# Minibinder contacts on a SnoaL-like domain

A loop proline was the landmark of this site on a SnoaL-like domain-containing protein from Paenibacillaceae. Helices 1 and 3 of the starting 64-residue minibinder met at that proline, while its C-terminus reached into a pocket between the target's helices and strands. All structures, and all verdicts on whether binding rose, fell or held, were computed rather than measured.

Target sequence: MMSREMKDMIDSYVQAYNTFDIEGMMSFLHDDITFRNIAGGEITTQTQGIQQFRELAQQSAAMFAVRCQTITGYNMSDNCIEVGITYTGTFAVDLPNGYKSGERLELTGTSKFKIADDKIILIEDYS

Starting binder: SAWPASIALAAAAEFADDEEFERVRREFYELAGIDPGERLSLEELRERAQERFDNMFDALVFGQ

The two are predicted to dock like this:
């Protein structure tokens, strides 16, 4: 896949995320998608296959009244694209760790995407 | 409810009725992979749901 096509795919995926379009997000994913969240160098969560990833995405979406990922930079290589991301959001509900409905957050991180068969087959979120 | 089962169990002080509780409990068993034959008290369910939420929170906030 050409670099412009990979960039356009990731931009469209993030747009679906920002508009709470879960099935729009899924439409870019390979059925065998692997997702990993890495915090402080440790894998804190991992999913395998599109069904598990859909469930995680639904749980994530349910936490927010408003959410926005903003891509701050791209680093592309052969079938791989890494992006810097600023995350902003407002929680929709009181959470069992002390965050309250209406509380805002702003954070930064990076995400790595791998492409196979014109679909996203790996997402790793680093923070 | 609009909440995932783990959040609903960890956060809710009371459920509206037995049907709501049973639905949330069933969804949590499926989500967490708990043996359907395992009998957990409400207190044990809430403890497991809290632990699951704490382990997943970064992925739920930063992730997809």
């Amino acid at each position: 896949m050409m670099s412009r096509e990979m960039k356009d795919m990731i931009d469209s995926y993030v747009q679906a995320y920002n508009t709470f379009d879960i099935e729009g997000m899924m439409s870019f994913l390979h059925d065998d998608i692997t997702f990993r969240n890495i915090a402080g160098g440790e894998i804190t969560t991992q999913t395998q296959g599109i069904q598990q990833f859909r469930e995680l995405a639904q749980q994530s979406a349910a936490m927010f009244a408003v959410r926005c990922q903003t891509i701050t930079g791209y680093n592309m290589s052969d079938n791989c694209i890494e992006v810097g991301i600023t995350y902003t959001g407002t929680f929709a509900v009181d959470l069992p760790n002390g965050y309250k409905s209406g509380e805002r957050l702003e954070l930064t991180g990076t995400s790595k995407f791998k492409i196979a068969d014109d679909k996203i087959i790996l997402i790793e979120d680093y923070s | 409810s609009a909440w995932p089962a783990s959040i609903a169990l960890a956060a809710a002080a009371e459920f509206a009725d037995d049907e709501e509780f049973e639905r949330v409990r069933r969804e949590f068993y499926e989500l967490a992979g708990i043996d359907p034959g395992e009998r957990l008290s409400l207190e044990e369910l809430r403890e497991r749901a809290q632990e699951r939420f704490d382990n997943m929170f970064d992925a739920l906030v930063f992730g997809q």

Each candidate was made from the working design, the best up to that point, and compared with it. Replacements were always in the binder.

## The proline loop and the pocket

The first candidate combined Ala10Ser and Phe57Met. Ala10 had rested on target Pro96, and Phe57 on Met63, Asn97 and Tyr99. The predicted bond with the target was weaker than in the working design. No reliable placement emerged; added polarity or the missing ring could each have loosened a largely nonpolar contact.

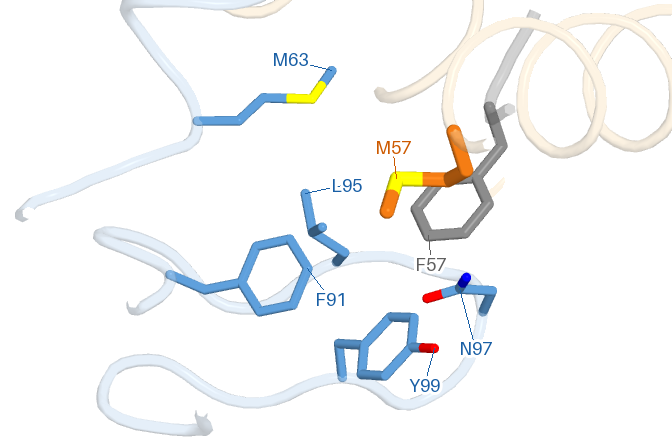
Phe57Met near target Met63, Asn97 and Tyr99, with the old side chain gray, the new one orange and target residues blue. Here and below, any dashes link polar atoms that lie close in one sampled model; a bond that most other predictions lack is treated as absent in the text.

Phe53Trp and Phe62Tyr came next. Phe53 had lain along target Leu95, Pro96 and Asn97, and Phe62 against Tyr87, Leu107 and Ser127. Modelled target engagement was reduced. The binding geometry was uncertain, though either larger ring may have crowded its site.

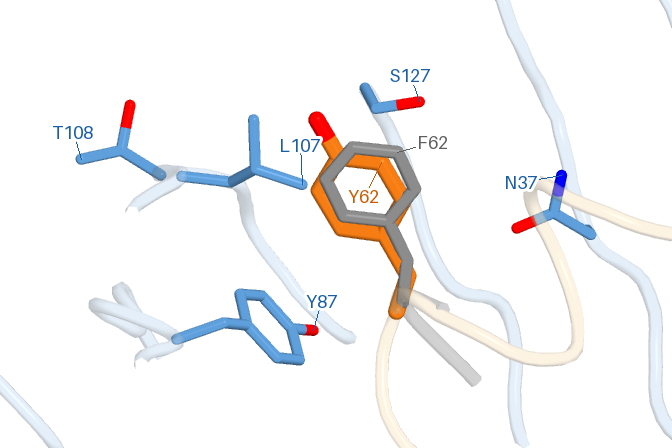
Phe62Tyr near target Tyr87, Leu107 and Ser127.

Trp3Tyr and Ala59Leu altered the binder's contacts with target Val93 and with Asn37 and Thr45, respectively. Our calculations indicated that the pair disfavored complex formation. Without a dependable model, crowding of the strands by leucine was only a possibility.

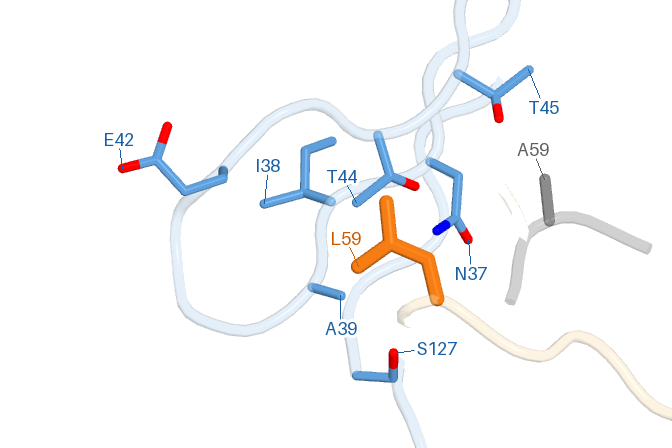
Ala59Leu, overlaid on the earlier pose, near target Asn37 and Thr45.

Phe53Met, at the proline loop, was paired with Gly63Trp, where glycine had only grazed target Tyr17, Phe35, Ser60, Gln69 and Asp125. Relative to the working design, the pair seemed in the models to disfavor association. Its position was unresolved; tryptophan may have been too large for the pocket.

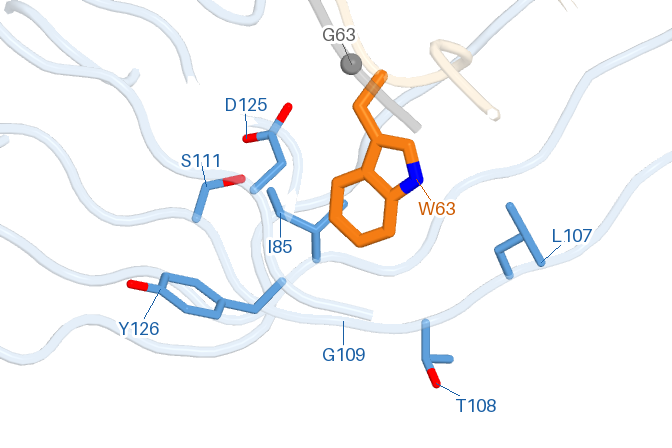
Gly63Trp near target Ile85, Leu107 and Asp125.

Trp3Lys and Phe62Asn replaced the rings facing target Val93 and the Tyr87/Leu107 patch. Predicted affinity declined sharply. The complex could not be modelled with confidence, and both replacements gave up hydrophobic surface, a plausible cost.

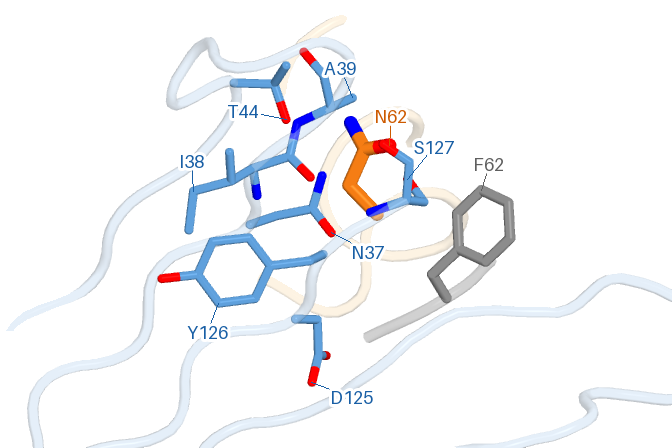
Phe62Asn, overlaid on the earlier pose, near target Asn37 and Ser127.

## The C-terminal stretch

Arg52Tyr and Gly63Ile changed an arginine with no lasting target contact and the loosely seated glycine. The modelled bond was stronger, and this became the working design. Tyr52 hydrogen-bonded to target Gln59, while Ile63 nestled among Phe35, Phe53, Leu56 and Ala57. Filling that hydrophobic space probably helped, although neither replacement was tested alone.

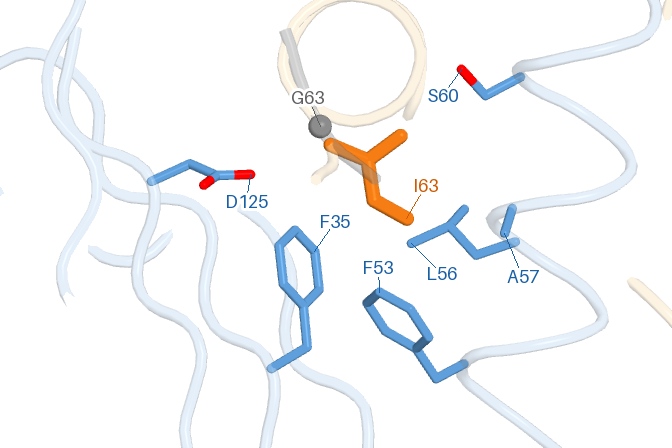
Gly63Ile among target Phe35, Phe53, Leu56 and Ala57.

Ala59Val and Phe62His revisited the positions beside target Asn37/Thr45 and Tyr87/Leu107/Ser127. Computed engagement improved, and both were kept. Val59 additionally reached target Phe35, and His62 retained phenylalanine's partners, including a backbone hydrogen bond to Tyr87. Valine may have fitted more snugly, or a polar ring may have suited Ser127.

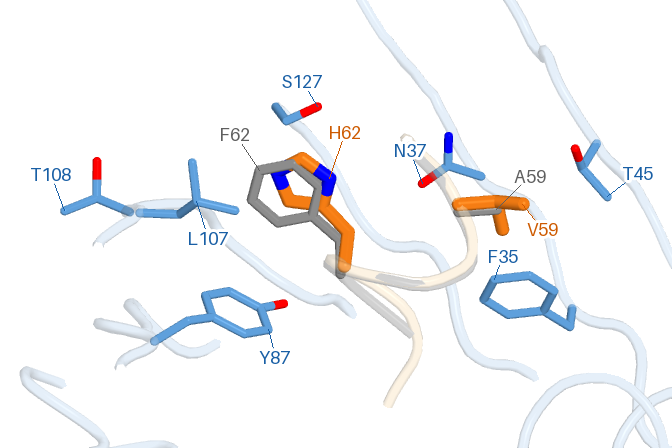
Ala59Val and Phe62His near target Phe35, Asn37, Tyr87 and Leu107.

Leu60Ser and Val61Tyr followed. Leu60 had leaned on target Gln59, Ser60 and Met63, and Val61 on Phe64, Leu105 and Leu107. The calculations indicated that the pair strongly disfavored complex formation. No trustworthy arrangement was found; serine may have left a gap, or tyrosine overfilled its space.

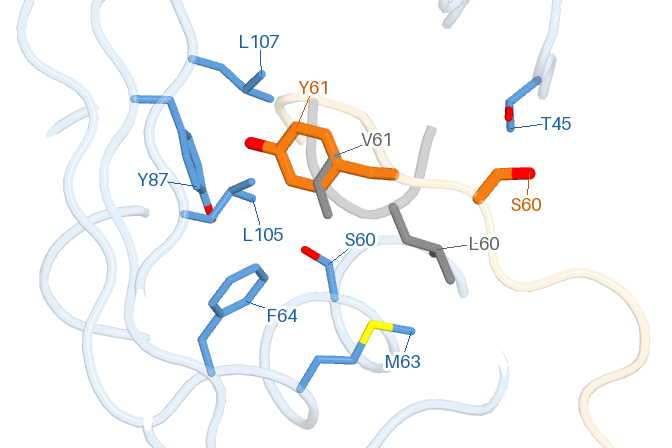
Leu60Ser and Val61Tyr near target Ser60, Met63, Phe64 and Leu105.

## The rim and the strand face

Trp3Phe alone shrank the ring that had touched target Val93. It seemed to leave predicted binding about the same and was not adopted. Phe3 lay against target Gln59 and Met63 instead, apparently an even trade.

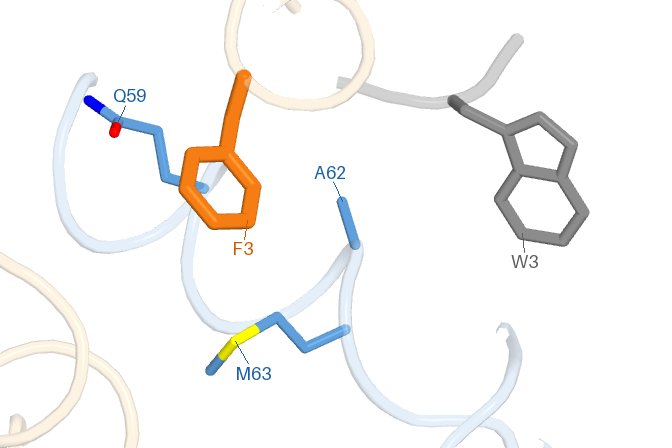
Trp3Phe, with the old binder overlaid on the new pose, near target Gln59, Ala62 and Met63.

Val59Thr put a hydroxyl where valine had met target Phe35, Asn37 and Thr45. Expected affinity showed no real departure, so valine stayed. Threonine kept those neighbors and hydrogen-bonded to Asn37 and Thr45, perhaps just repaying the cost of burying a polar group.

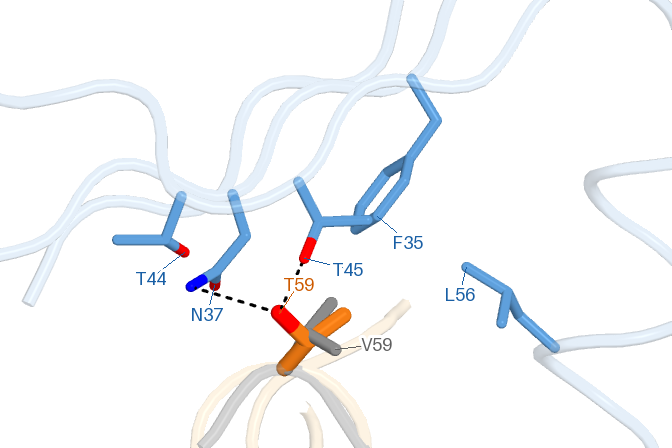
Val59Thr beside target Phe35, Asn37 and Thr45.

Phe53Tyr and Leu60Arg changed the ring against target Met63 and the proline loop, and the leucine against Gln59, Ser60 and Met63. The predicted bond was much weaker. The model gave no firm placement, but burying a long, charged arginine or an extra hydroxyl could have been costly.

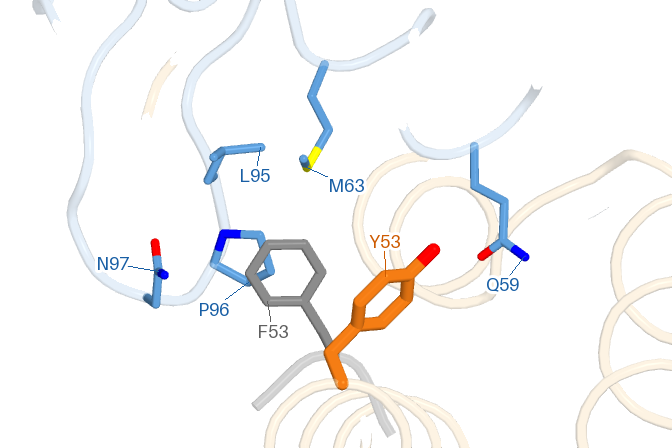
Phe53Tyr, overlaid on the earlier pose, near target Met63, Leu95 and Pro96.

Val59Ala and Ile63Asn replaced branched side chains that shared target Phe35, with Ile63 also touching Phe53 and Leu56. Modelled engagement was reduced. Ala59 retained only Asn37 and Thr45, and Asn63 met Leu56 and Ser60. Both had left Phe35, suggesting that this aromatic wall favored nonpolar cover.

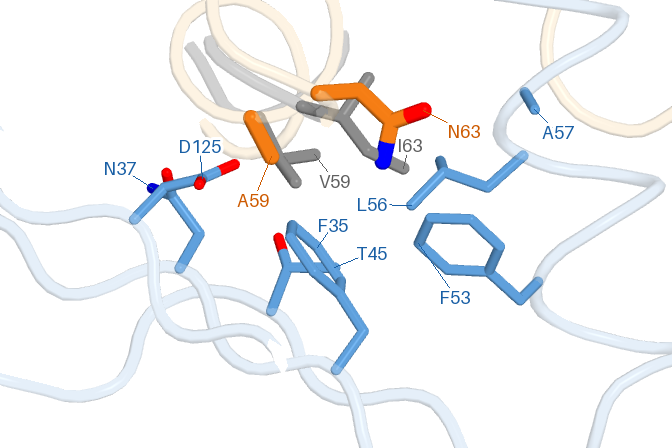
Val59Ala and Ile63Asn near target Phe35, Phe53 and Leu56.

## Along helix 1

Trp3Phe, at the Val93 contact, returned with Ala11Leu, where alanine had no persistent partner. Our calculations indicated that the pair favored complex formation, and both were carried forward. Phe3 met target Gln59, Ala62 and Met63, while Leu11 reached Asp94 and Pro96. Since Trp3Phe alone had been neutral, leucine's added cover of the loop was the likelier cause.

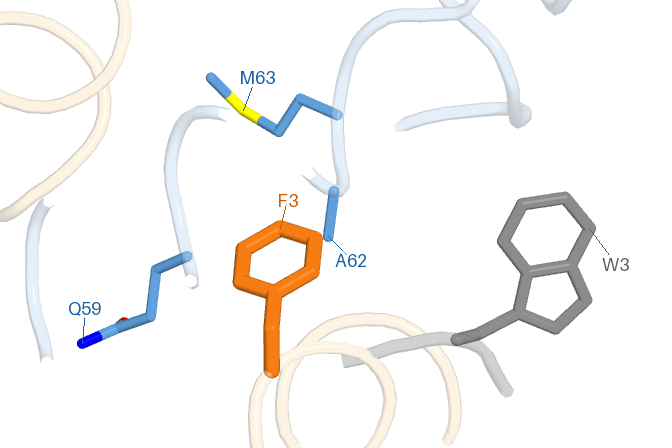
Trp3Phe, with the old binder overlaid on the new pose, beside target Gln59, Ala62 and Met63.

Ala12Gly removed a methyl group that made no regular target contact. Relative to the working design, it seemed to favor the modelled complex and was retained. Gly12 also stayed clear of the target. Elsewhere, binder Leu60 gained target Leu56 and binder Gln64 lost a hydrogen bond to Tyr87, which did not clearly explain the gain.

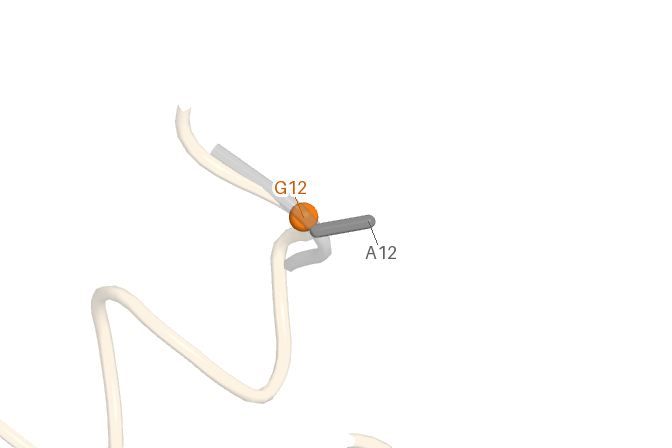
Ala12Gly, with no target residue near enough to draw.

## Around the proline loop

Pro4Glu accompanied Gln50Arg. Pro4 had touched target Ala62, and Gln50 had rested on Pro96 and hydrogen-bonded to its backbone. Predicted affinity was essentially unchanged, and the pair was set aside. Both new residues merely brushed those partners; binder His62 and Gln64 gained contacts with target Tyr87, possibly compensating.

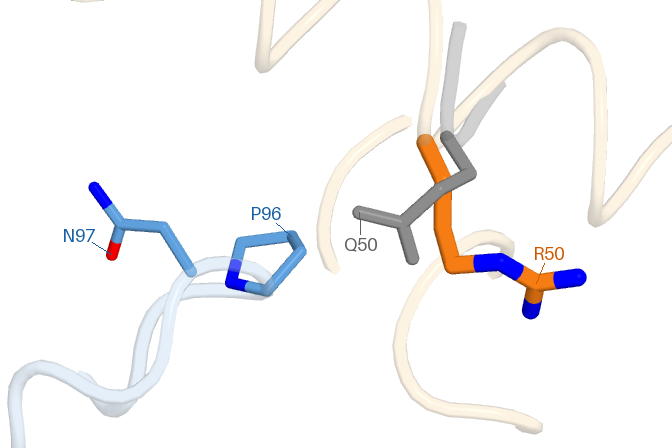
Gln50Arg near target Pro96 and Asn97.

Gln50Arg, again at target Pro96, was then paired with Asn55Arg, at a position lacking a steady partner. The computed bond was about as strong as before, and neither was kept. Here Arg50 reproduced glutamine's contacts, hydrogen bond included, and Arg55 remained unengaged, so little had changed at the interface.

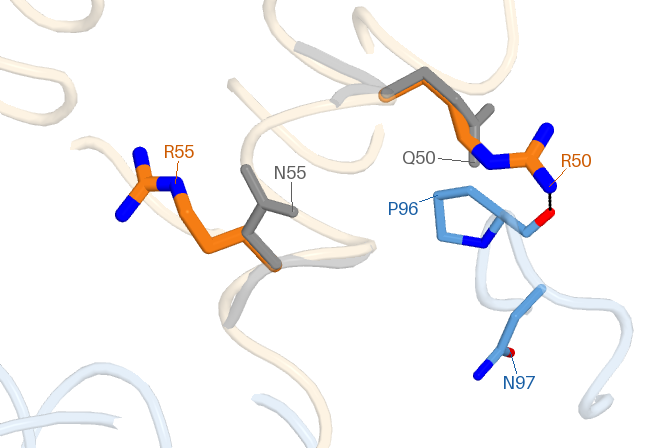
Gln50Arg and Asn55Arg, with target Pro96 and Asn97.

Gln50Met and Val59Gln replaced the hydrogen-bond donor to target Pro96 and the valine against Phe35, Asn37 and Thr45. Predicted engagement was greatly reduced. Met50 touched Pro96 but could not donate that bond, and Gln59 of the binder held only Thr45. Binder Asp58 also lost its hydrogen bond to Asn37, and His62 its contact with Ser127, suggesting a disturbed fit along the strands.

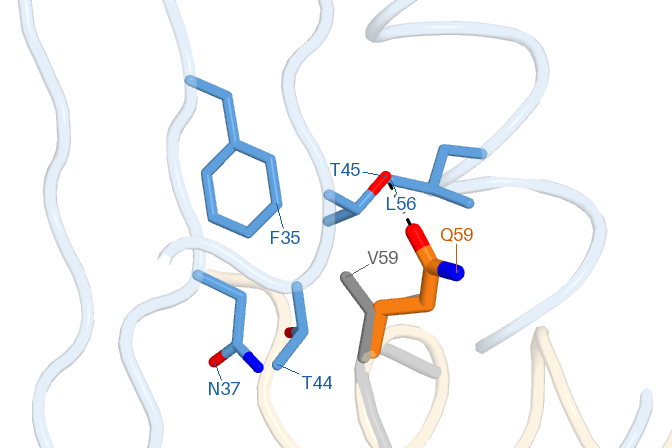
Val59Gln near target Phe35, Asn37 and Thr45.

Pro4Glu was tried by itself at the contact with target Ala62. The calculations indicated that it favored complex formation, and it joined the working design. Glu4 still touched Ala62, so the contacts offered no explanation. Glutamate may have suited the helix start, with Arg50 masking the benefit earlier.

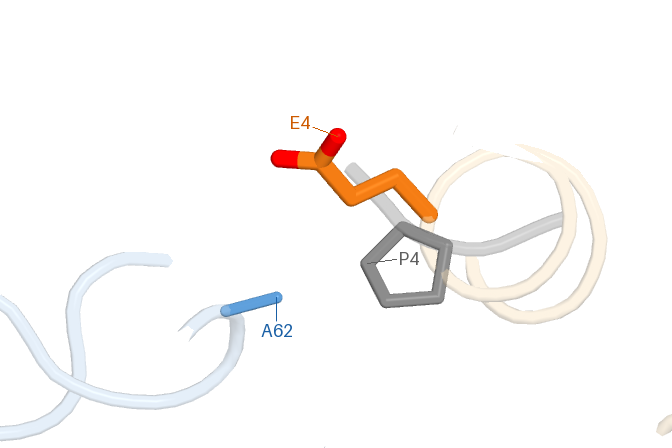
Pro4Glu beside target Ala62.

Phe53Asp replaced the ring spanning target Met63, Leu95, Pro96 and Asn97. It seemed to disfavor predicted binding strongly and was not kept. Asp53 reached only Pro96, and binder Glu4 lost Ala62. A short, charged side chain was probably a poor cover for this mostly nonpolar patch.

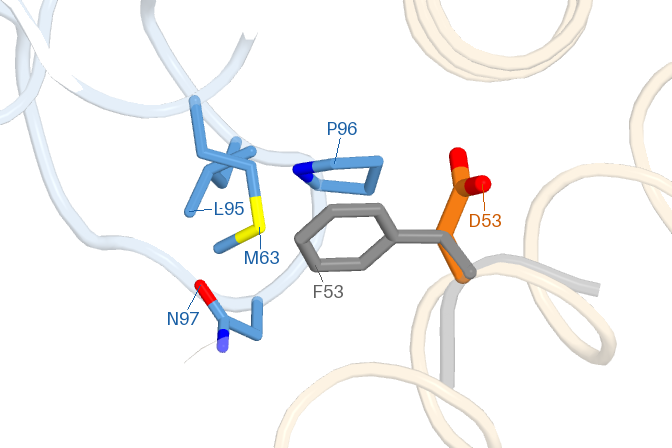
Phe53Asp near target Met63, Leu95, Pro96 and Asn97.

## What the target wants

The best design overall was predicted to bind far better than the start, with a confidently modelled interface. It carried Trp3Phe, Pro4Glu, Ala11Leu, Ala12Gly, Arg52Tyr, Ala59Val, Phe62His and Gly63Ile.

Final binder: SAFEASIALALGAEFADDEEFERVRREFYELAGIDPGERLSLEELRERAQEYFDNMFDVLVHIQ

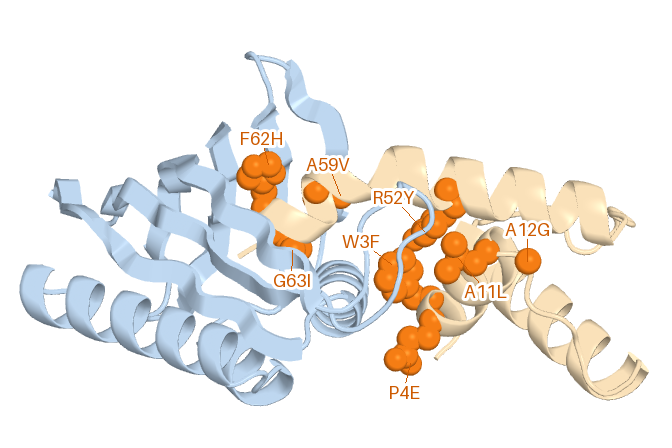
The final complex, with the target pale blue, the binder pale orange and side chains that differ from the start as orange spheres.

Around target Met63 and the Pro96 loop, the predictions favored nonpolar cover from binder Phe53, Phe57 and Leu11, with a hydrogen-bond donor at position 50. Along the strands and pocket, they favored a small branched residue at 59 (valine or threonine), aliphatic Leu60, Val61 and Ile63, and a compact ring such as histidine at 62. Binder Gln64, never varied, hydrogen-bonded to target Gln69, Tyr87, Ser111 and Asp125. At the margins, Glu4 and Gly12 were favored for less clear reasons.

The clearest thing to avoid was aspartate at binder position 53. Longer side chains at 59, polar ones at 60, bulky rings at 61 and tryptophan or asparagine at 63 also fared poorly in the predictions, although each was seen only alongside another replacement.